# Substitutions in a minibinder directed at a bacterial Sel1 repeat family protein

The starting design is a 66-residue minibinder with an N-terminal loop and two helices. It lays the loop and first helix across a mostly helical surface of its target, a bacterial Sel1 repeat family protein. All structures and effects described here are computed by a predictive model, not measured.

Target: MSDIGMDLASGIAAFEAKEFAKALKLLSPLAEQGDPQSQYRMAIMYQNGLGLVKNELLAFKWMRAAADQGLALAQHGLGFMYLNGECAAKDPAQAARWFRLAAQQGLAGSQQTLGMMYEHGLGVGRDEAEARKWYQLARGGN

Starting design: MEIVTENMSKEHKEALGYNYIKLAKKMLKKLLKKRAKYGSDDKRVEELIEFYSNMLIQSIEMLESL

The two are predicted to dock like this:
Amino acid sequence: MSDIGMDLASGIAAFEAKEFAKALKLLSPLAEQGDPQSQYRMAIMYQNGLGLVKNELLAFKWMRAAADQGLALAQHGLGFMYLNGECAAKDPAQAARWFRLAAQQGLAGSQQTLGMMYEHGLGVGRDEAEARKWYQLARGGN
Amino acid sequence: MEIVTENMSKEHKEALGYNYIKLAKKMLKKLLKKRAKYGSDDKRVEELIEFYSNMLIQSIEMLESL
């Protein structure tokens, strides 16, 4: 196992244990090197002021970097930044685009959220059949 | 709307719940102001108030169950 893989696993473990100073030390260099798992967690830490001073611009930068690399959780997180107007200007149409990318990767929370957006016309035209499709995928296709 | 949680990790449920609460609070604030200013005869406004109220309640219940 490479030293980079060991540092990533340790950084994720520190993050999950809420040891954010340790997580920052381990994950920040990996995020700079392009690791999307590290970038996603850096975004969460900046968004919420975990182990560092809250910084919405850096939160968006890191979330977008991870989302651009196809990490479904980051695409989901970026979708909410646009939907809630947190770290980014509120833009429900843009939110739907990012939720769709995550939903197409099978992320149930994004499928649920996209279904809700179609049900009530948030950033997309209201469409009950499309909503039902996404809700059913979130339940495992039942 | 019912929140479907069967295929979500605890971490994802927490993130979803937190974000839905934020969304519902922001939207309800806007919708309730609109109703206070223009009255309750806008059927779409009333539908959305009910929707976001249910989203808020379900999200709180989901987070409390974790």

At the centre, binder Leu16, Asn19 and Tyr20 gather around target Phe80, and Tyr20 hydrogen-bonds to target Thr113. Further along the helix, binder Lys22 pairs with target Glu86 and binder Leu23 meets target Leu83. The loop reaches target Gln112 and Arg139, while Phe51 in the binder's second helix rests against target Met116 and His120.

Each trial alters the parent, meaning the best design so far, and is judged against it. Substituted residues always belong to the binder.

## Trial 1: p.Lys22Asn + p.Leu23His

In the first helix, Lys22 forms a salt bridge with target Glu86, and Leu23 touches target Leu83. Computed binding goes down sharply, and the parent stays. The variant cannot be placed reliably. Removing a charge pair while making a hydrophobic contact more polar may be responsible.

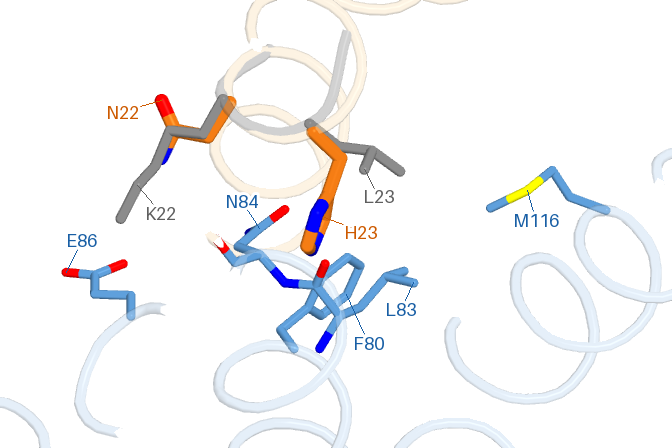
Binder p.Lys22Asn + p.Leu23His overlaid on the parent's pose, with old side chains gray, new ones orange, and target Phe80, Leu83, Asn84 and Glu86 blue. In every panel, a dashed line is a polar contact in that particular model; the text counts only contacts that most of the models share.

## Trial 2: p.Val4His + p.Leu23Phe

Val4, in the loop, lies against target Arg139, and Leu23 against target Leu83. The variant is a better predicted binder and becomes the parent. His4 keeps the arginine contact, Phe23 spans target Leu83, Asn84, Met116 and Leu122, and binder Met1 gains target Tyr135. The larger ring plausibly covers a mostly hydrophobic patch more fully, although His4 may also contribute.

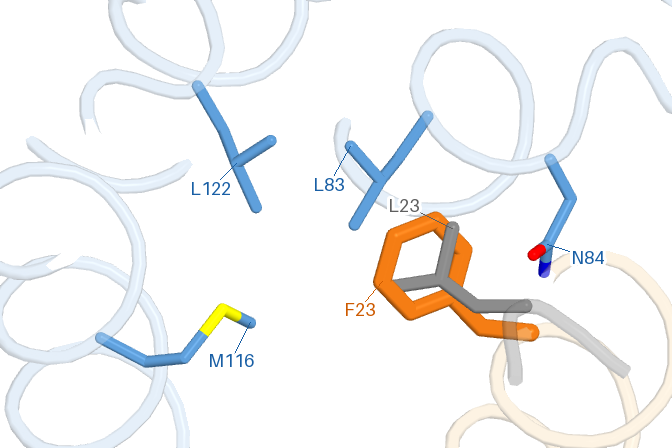
Binder p.Leu23Phe with target Leu83, Asn84, Met116 and Leu122.

## Trial 3: p.Leu16Phe + p.Phe23Tyr

Leu16 contacts target Phe80 and Gly109, while Phe23 covers the patch around target Leu83. Predicted affinity decreases greatly, so neither substitution is kept. No dependable pose emerges. A ring at position 16 may crowd the interface, or the tyrosine hydroxyl may be costly to bury.

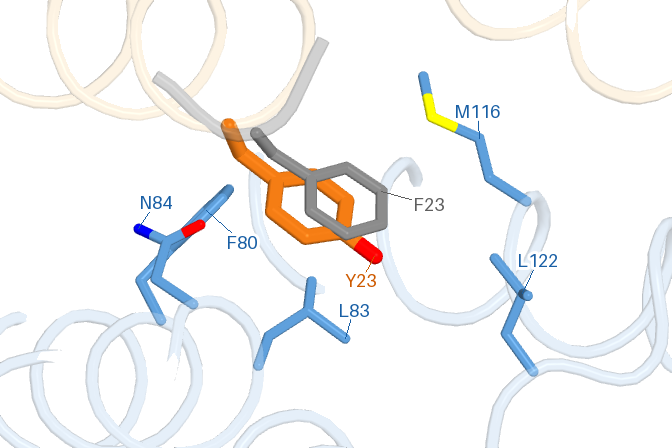
Binder p.Phe23Tyr with target Phe80, Leu83, Met116 and Leu122.

## Trial 4: p.Ile3Leu + p.Leu16Asn

Ile3, in the loop, grazes target Gln112, and Leu16 sits against target Phe80 and Gly109. This is a much poorer predicted binder, and it is set aside. Asn16 trades those contacts for a hydrogen bond to target His76, while binder Met1 loses target Tyr135 and binder Glu11 loses target Leu73. The contacts do not show which substitution is at fault.

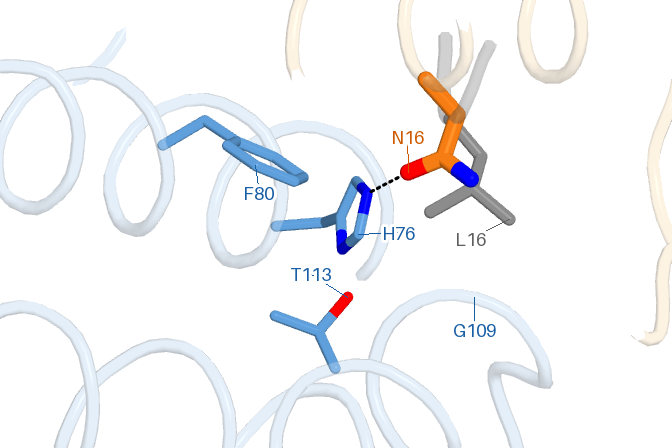
Binder p.Leu16Asn with target His76, Phe80, Gly109 and Thr113.

## Trial 5: p.Asn7Phe + p.Phe51Gln

Loop residue Asn7 lightly touches target Ala108 and Ala138 through Gly140, while Phe51 leans on target Met116 and His120. Computed binding goes down steeply, leaving the parent unchanged. The variant's position is uncertain. Polar glutamine may deprive the second helix of a hydrophobic anchor, though the bulkier loop could also interfere.

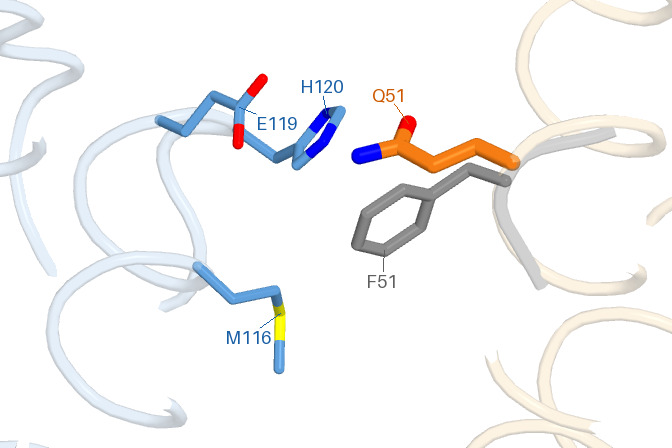
Binder p.Phe51Gln overlaid on the parent's pose, with target Met116, Glu119 and His120.

## Trial 6: p.Ile3Val + p.Lys22Met

Ile3 skims target Gln112, and Lys22 lies along target Glu86 in a salt bridge. The pair brings a large decrease in predicted affinity and is dropped. No binding mode is well defined. Methionine is long like lysine but uncharged, so the lost salt bridge is a plausible cause.

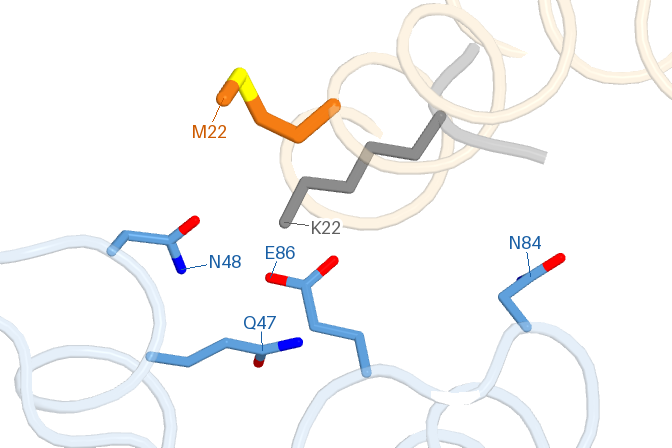
Binder p.Lys22Met with target Gln47, Asn48, Asn84 and Glu86.

## Trial 7: p.Phe23Met + p.Lys26Pro

Phe23 bridges target Leu83, Asn84, Met116 and Leu122, and Lys26 hydrogen-bonds to the backbone of target Asn84. The result is a poorer predicted binder, and the parent stands. Met23 reaches only target Phe80 and Leu83, and Pro26 has no lasting contact. Reduced coverage, the missing hydrogen bond and proline's tendency to disrupt helices could each contribute.

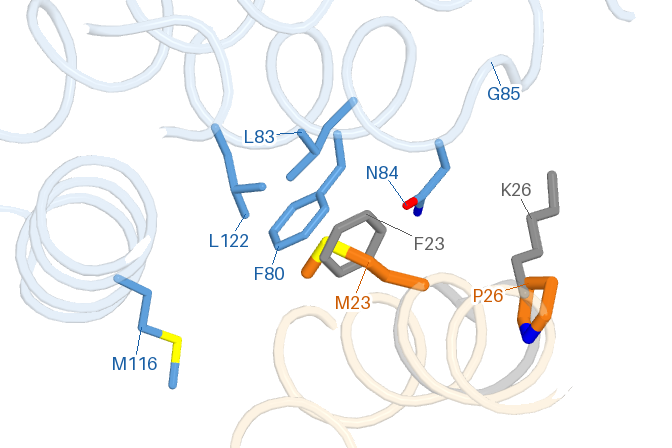
Binder p.Phe23Met + p.Lys26Pro with target Phe80, Leu83, Asn84 and Met116.

## Trial 8: p.His4Tyr + p.Tyr20Val

His4 rests on target Arg139, while Tyr20 contacts target Phe80 and hydrogen-bonds to target Thr113. Computed binding goes down markedly, and both substitutions are discarded. The model finds no convincing placement. Valine is short, lacks a hydroxyl and suits helices poorly, so it probably cannot fill tyrosine's role.

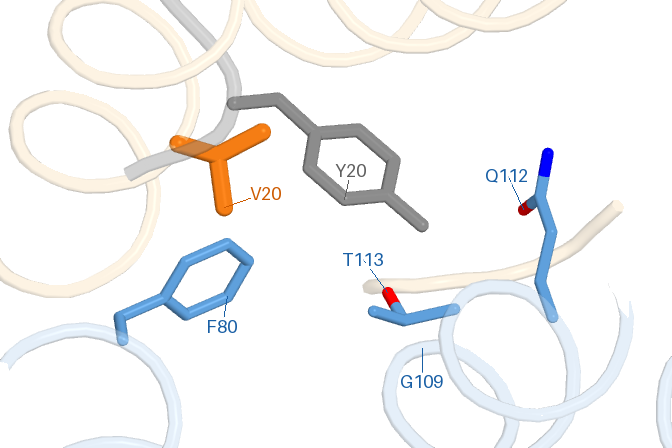
Binder p.Tyr20Val with target Phe80, Gly109, Gln112 and Thr113.

## Trial 9: p.Met8Phe + p.Leu16Tyr + p.Tyr20Val + p.Lys30Glu

Met8 touches target Ala108, Leu16 and Tyr20 flank target Phe80, and Lys30 sits near the like charge of target Lys90. Predicted affinity decreases sharply, and the parent remains. The pose is unresolved. Any relief of charge repulsion by Glu30 is presumably outweighed by the loss of Tyr20 or the added aromatic bulk.

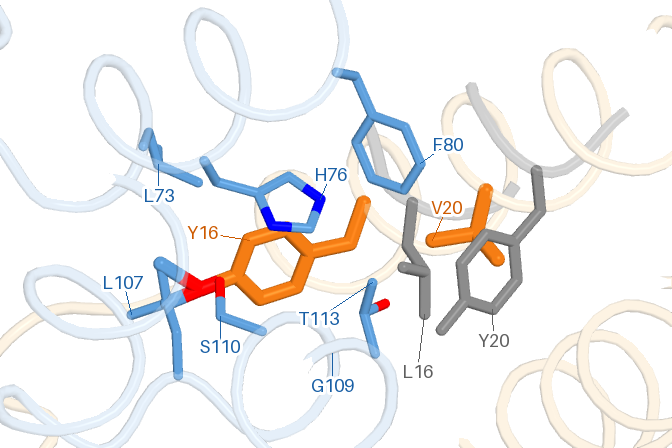
Binder p.Leu16Tyr + p.Tyr20Val with target His76, Phe80, Gly109 and Thr113.

## Trial 10: p.Glu11Asp + p.Tyr20Lys

Early in the first helix, Glu11 pairs with target Arg41, touches target Leu73 and lies near target Glu16. Tyr20 links target Phe80 and Thr113. The variant is a far poorer predicted binder and is not retained. It has no reliable pose. Lysine may bury an unpaired charge, and aspartate shortens the reach toward the arginine.

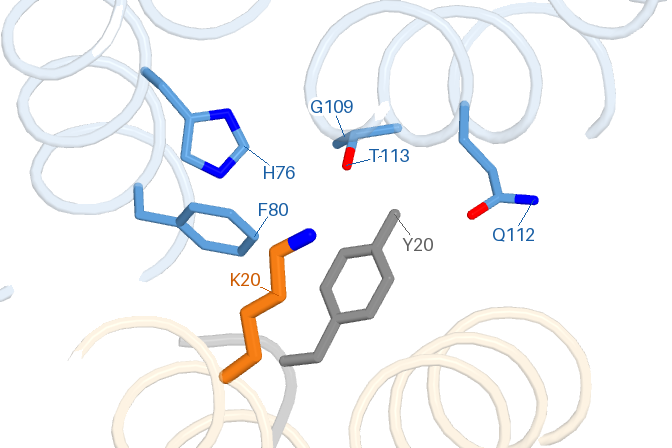
Binder p.Tyr20Lys with target His76, Phe80 and Thr113.

## Trial 11: p.Leu16Ile + p.Tyr20Phe

Leu16 and Tyr20 both contact target Phe80, with Tyr20 also bonded to target Thr113. Computed binding goes down greatly, so the parent is kept. Even these conservative substitutions leave the placement in doubt. The tyrosine hydroxyl may matter, although isoleucine's branching near the backbone could also disturb the fit.

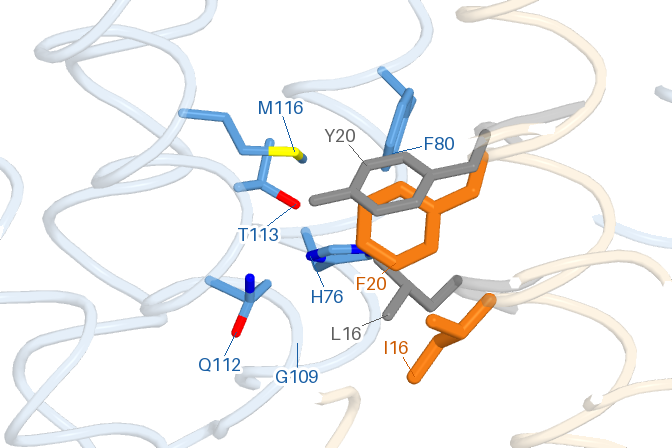
Binder p.Leu16Ile + p.Tyr20Phe with target His76, Phe80, Gly109 and Thr113.

## Trial 12: p.Ala15His + p.Tyr20Leu

Ala15, in the first helix, just reaches target Tyr40 and His76, while Tyr20 engages target Phe80 and Thr113. Predicted affinity decreases, and the pair is dropped. His15 makes only glancing contacts, and Leu20 keeps target Phe80 but loses Thr113. Hydrophobic contact alone appears to replace only part of what tyrosine supplies.

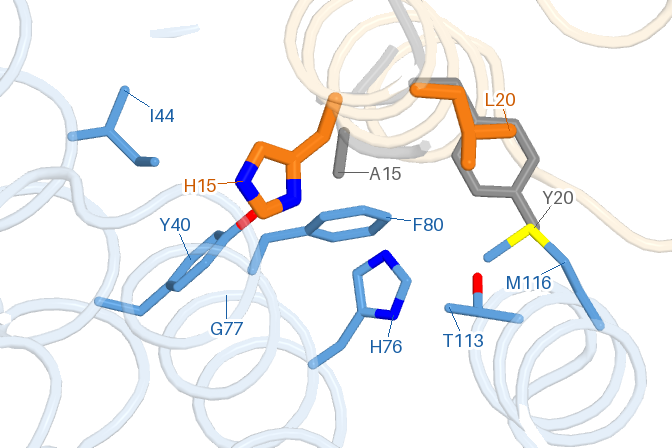
Binder p.Ala15His + p.Tyr20Leu with target Tyr40, His76, Phe80 and Thr113.

## Trial 13: p.Ala15Gln + p.Leu16Asn

Ala15 brushes target Tyr40 and His76, and Leu16 meets target Phe80 and Gly109. Computed binding goes up, making this the parent. Gln15 hydrogen-bonds to target Asn48, and Asn16 to target His76. The binder shifts, so that its Glu14 pairs with target Lys18 while its Glu11 leaves target Arg41.

Asn16 makes the same bond in the unfavorable trial 4, so that bond alone does not ensure a gain. The difference probably lies in Gln15 reaching polar partners that alanine cannot, in keeping binder Ile3, or in both.

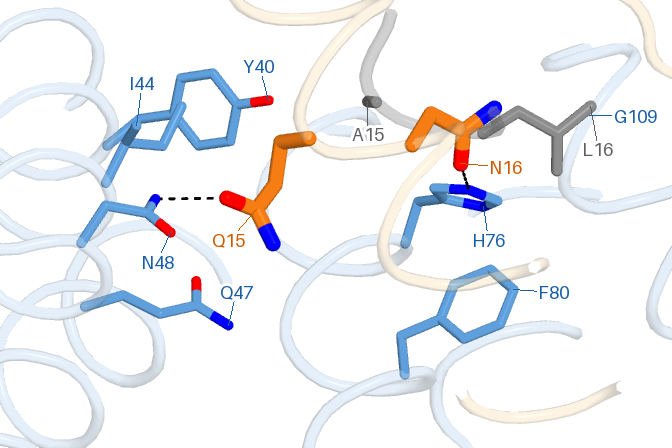
Binder p.Ala15Gln + p.Leu16Asn with target Tyr40, Asn48, His76 and Phe80.

## Trial 14: p.Glu2Arg + p.Lys22Asp

Loop residue Glu2 makes a backbone hydrogen bond to target Gln112, and Lys22 pairs with target Glu86. A much poorer predicted binder results, and the parent stays. No trustworthy pose is found. Aspartate puts a negative charge near the target glutamate, likely turning attraction into repulsion.

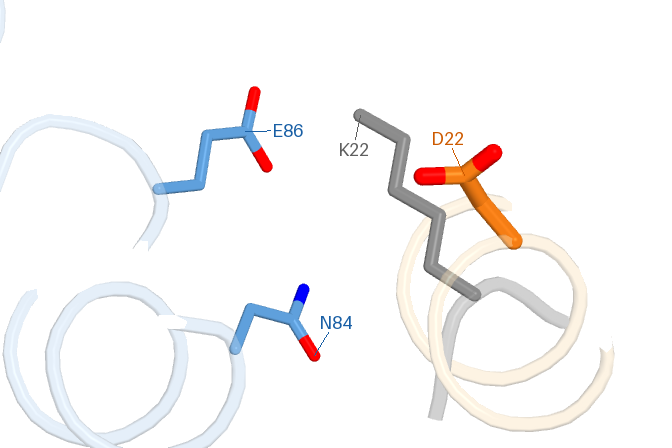
Binder p.Lys22Asp with target Asn84 and Glu86.

## Trial 15: p.Gln15Asn + p.Lys22Arg

Gln15 bonds to target Asn48, and Lys22 to target Glu86. Predicted affinity decreases steeply, and neither substitution carries forward. The shorter Asn15 hydrogen-bonds to target Tyr40 instead, while Arg22 keeps the salt bridge without lysine's close packing. Side-chain length and shape may matter, but the contacts do not explain so large a drop.

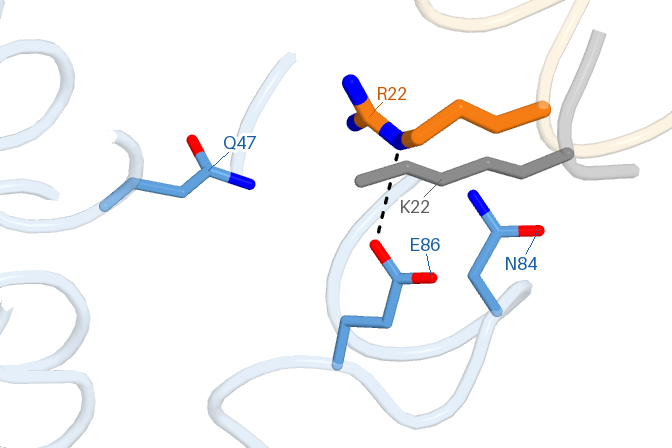
Binder p.Lys22Arg with target Gln47, Asn84 and Glu86.

## Trial 16: p.Met1Phe + p.Gln15Asn

Met1 lies against target Gln112 and Met116, and Gln15 bonds to target Asn48. Computed binding goes down sharply, so the parent is unchanged. Phe1 adds target Tyr135, but Asn15 makes only faint contacts, and binder Asn19 and Phe23 lose backbone hydrogen bonds to target Asn84. Together with trial 15, this suggests that position 15 benefits from glutamine's reach.

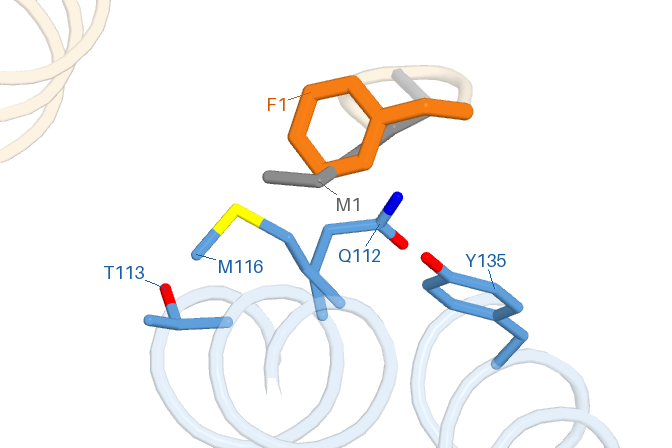
Binder p.Met1Phe with target Gln112, Met116 and Tyr135.

## Trial 17: p.His4Trp + p.Lys22Arg

His4 nestles among target Ala108, Gln112, Ala138 and Arg139, while Lys22 pairs with target Glu86. The variant is a far poorer predicted binder and is set aside. Arg22 holds the salt bridge, but Trp4 finds no stable contact and binder Gln15 loses its bond to target Asn48. Tryptophan may be too bulky here, although arginine could share the blame.

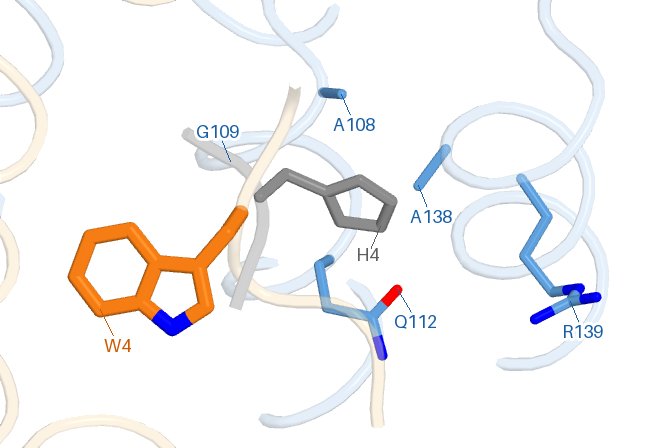
Binder p.His4Trp with target Ala108, Gln112, Ala138 and Arg139.

## Trial 18: p.Glu2Lys + p.Leu32Tyr + p.Met62Ile + p.Ser65Lys

Glu2 has a backbone hydrogen bond to target Gln112. Leu32 in the first helix, and Met62 and Ser65 in the second, make no persistent target contact. Predicted affinity increases, and all four substitutions are kept. Lys2 only grazes target Gln112, and the others remain off the interface. The binder repositions, returning its Met8 to target Ala108 and its Glu11 to target Arg41 and Leu73. The new side chains' contacts do not explain the gain, which may be indirect.

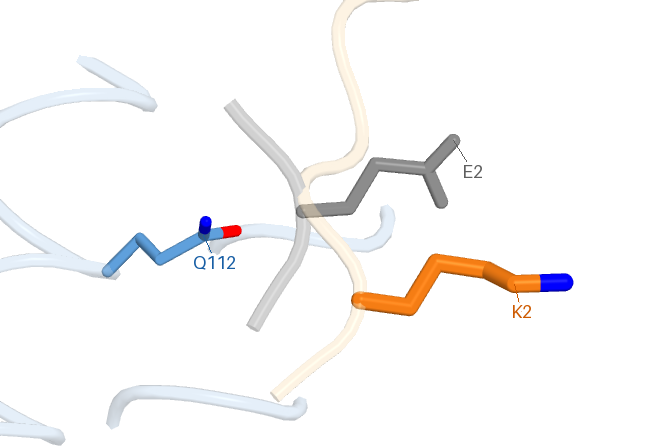
Binder p.Glu2Lys with target Gln112.

## Trial 19: p.Ile3Leu + p.Glu50Lys

Ile3 now rests against target Gln112, while Glu50, in the second helix, has no regular target partner. Computed binding goes down, and the parent stands. Neither new residue holds a target contact, and binder Met8 and His12 lose target Ala108 and Leu107, respectively. Leu3 also appears in trial 4, so isoleucine may seat the loop better, though neither trial isolates it.

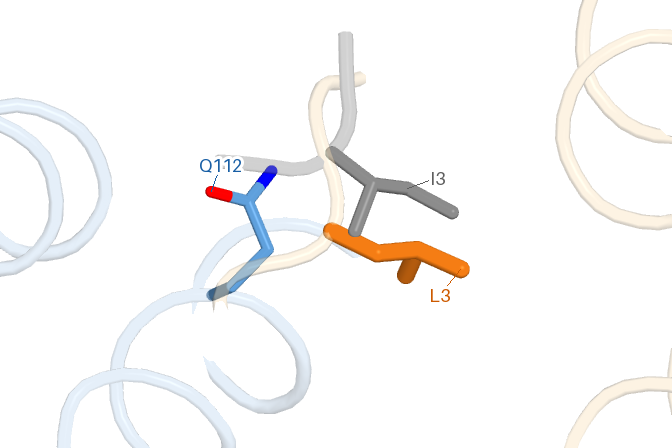
Binder p.Ile3Leu with target Gln112.

## The final design

The best design comes from trial 18 and is a far better predicted binder than the start, with a confidently modelled interface. It carries p.Glu2Lys + p.Val4His + p.Ala15Gln + p.Leu16Asn + p.Leu23Phe + p.Leu32Tyr + p.Met62Ile + p.Ser65Lys.

Final design: MKIHTENMSKEHKEQNGYNYIKFAKKMLKKLYKKRAKYGSDDKRVEELIEFYSNMLIQSIEILEKL

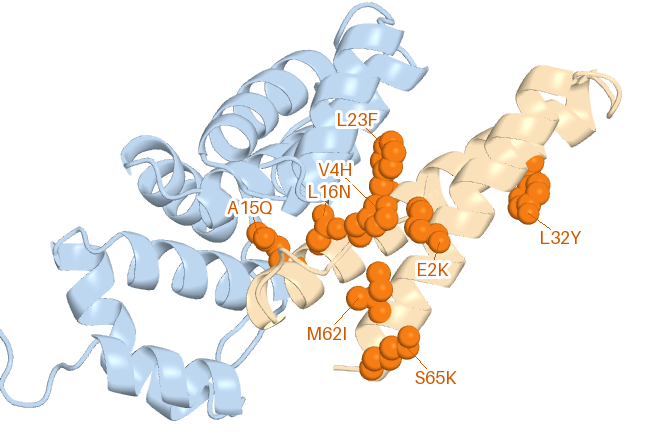
The final complex, with the target pale blue, the binder pale orange and side chains that differ from the start as orange spheres.

## What the target wants from a binder

Because substitutions always come in groups, preferences at single positions are inferences. The predictions favor an aromatic centre: binder Tyr20 against target Phe80 and bonded to Thr113, binder Phe23 across target Leu83, Met116 and Leu122, and binder Phe51 on target Met116 and His120.

Around that centre they favor polar side chains of suitable length. Binder Gln15 ends up hydrogen-bonded to target Tyr40 and the backbone of target Leu73, and alongside it binder Asn16 bonds to target His76. Binder Lys22 pairs with target Glu86, and binder Glu11 with target Arg41. In the binder's loop, Ile3 and His4 suit the surface around target Gln112 and Arg139.

On the binder, the predictions disfavor replacing Tyr20 or Lys22, even conservatively, shortening Gln15, placing large rings at positions 4 or 16, and introducing leucine at position 3 or proline at position 26.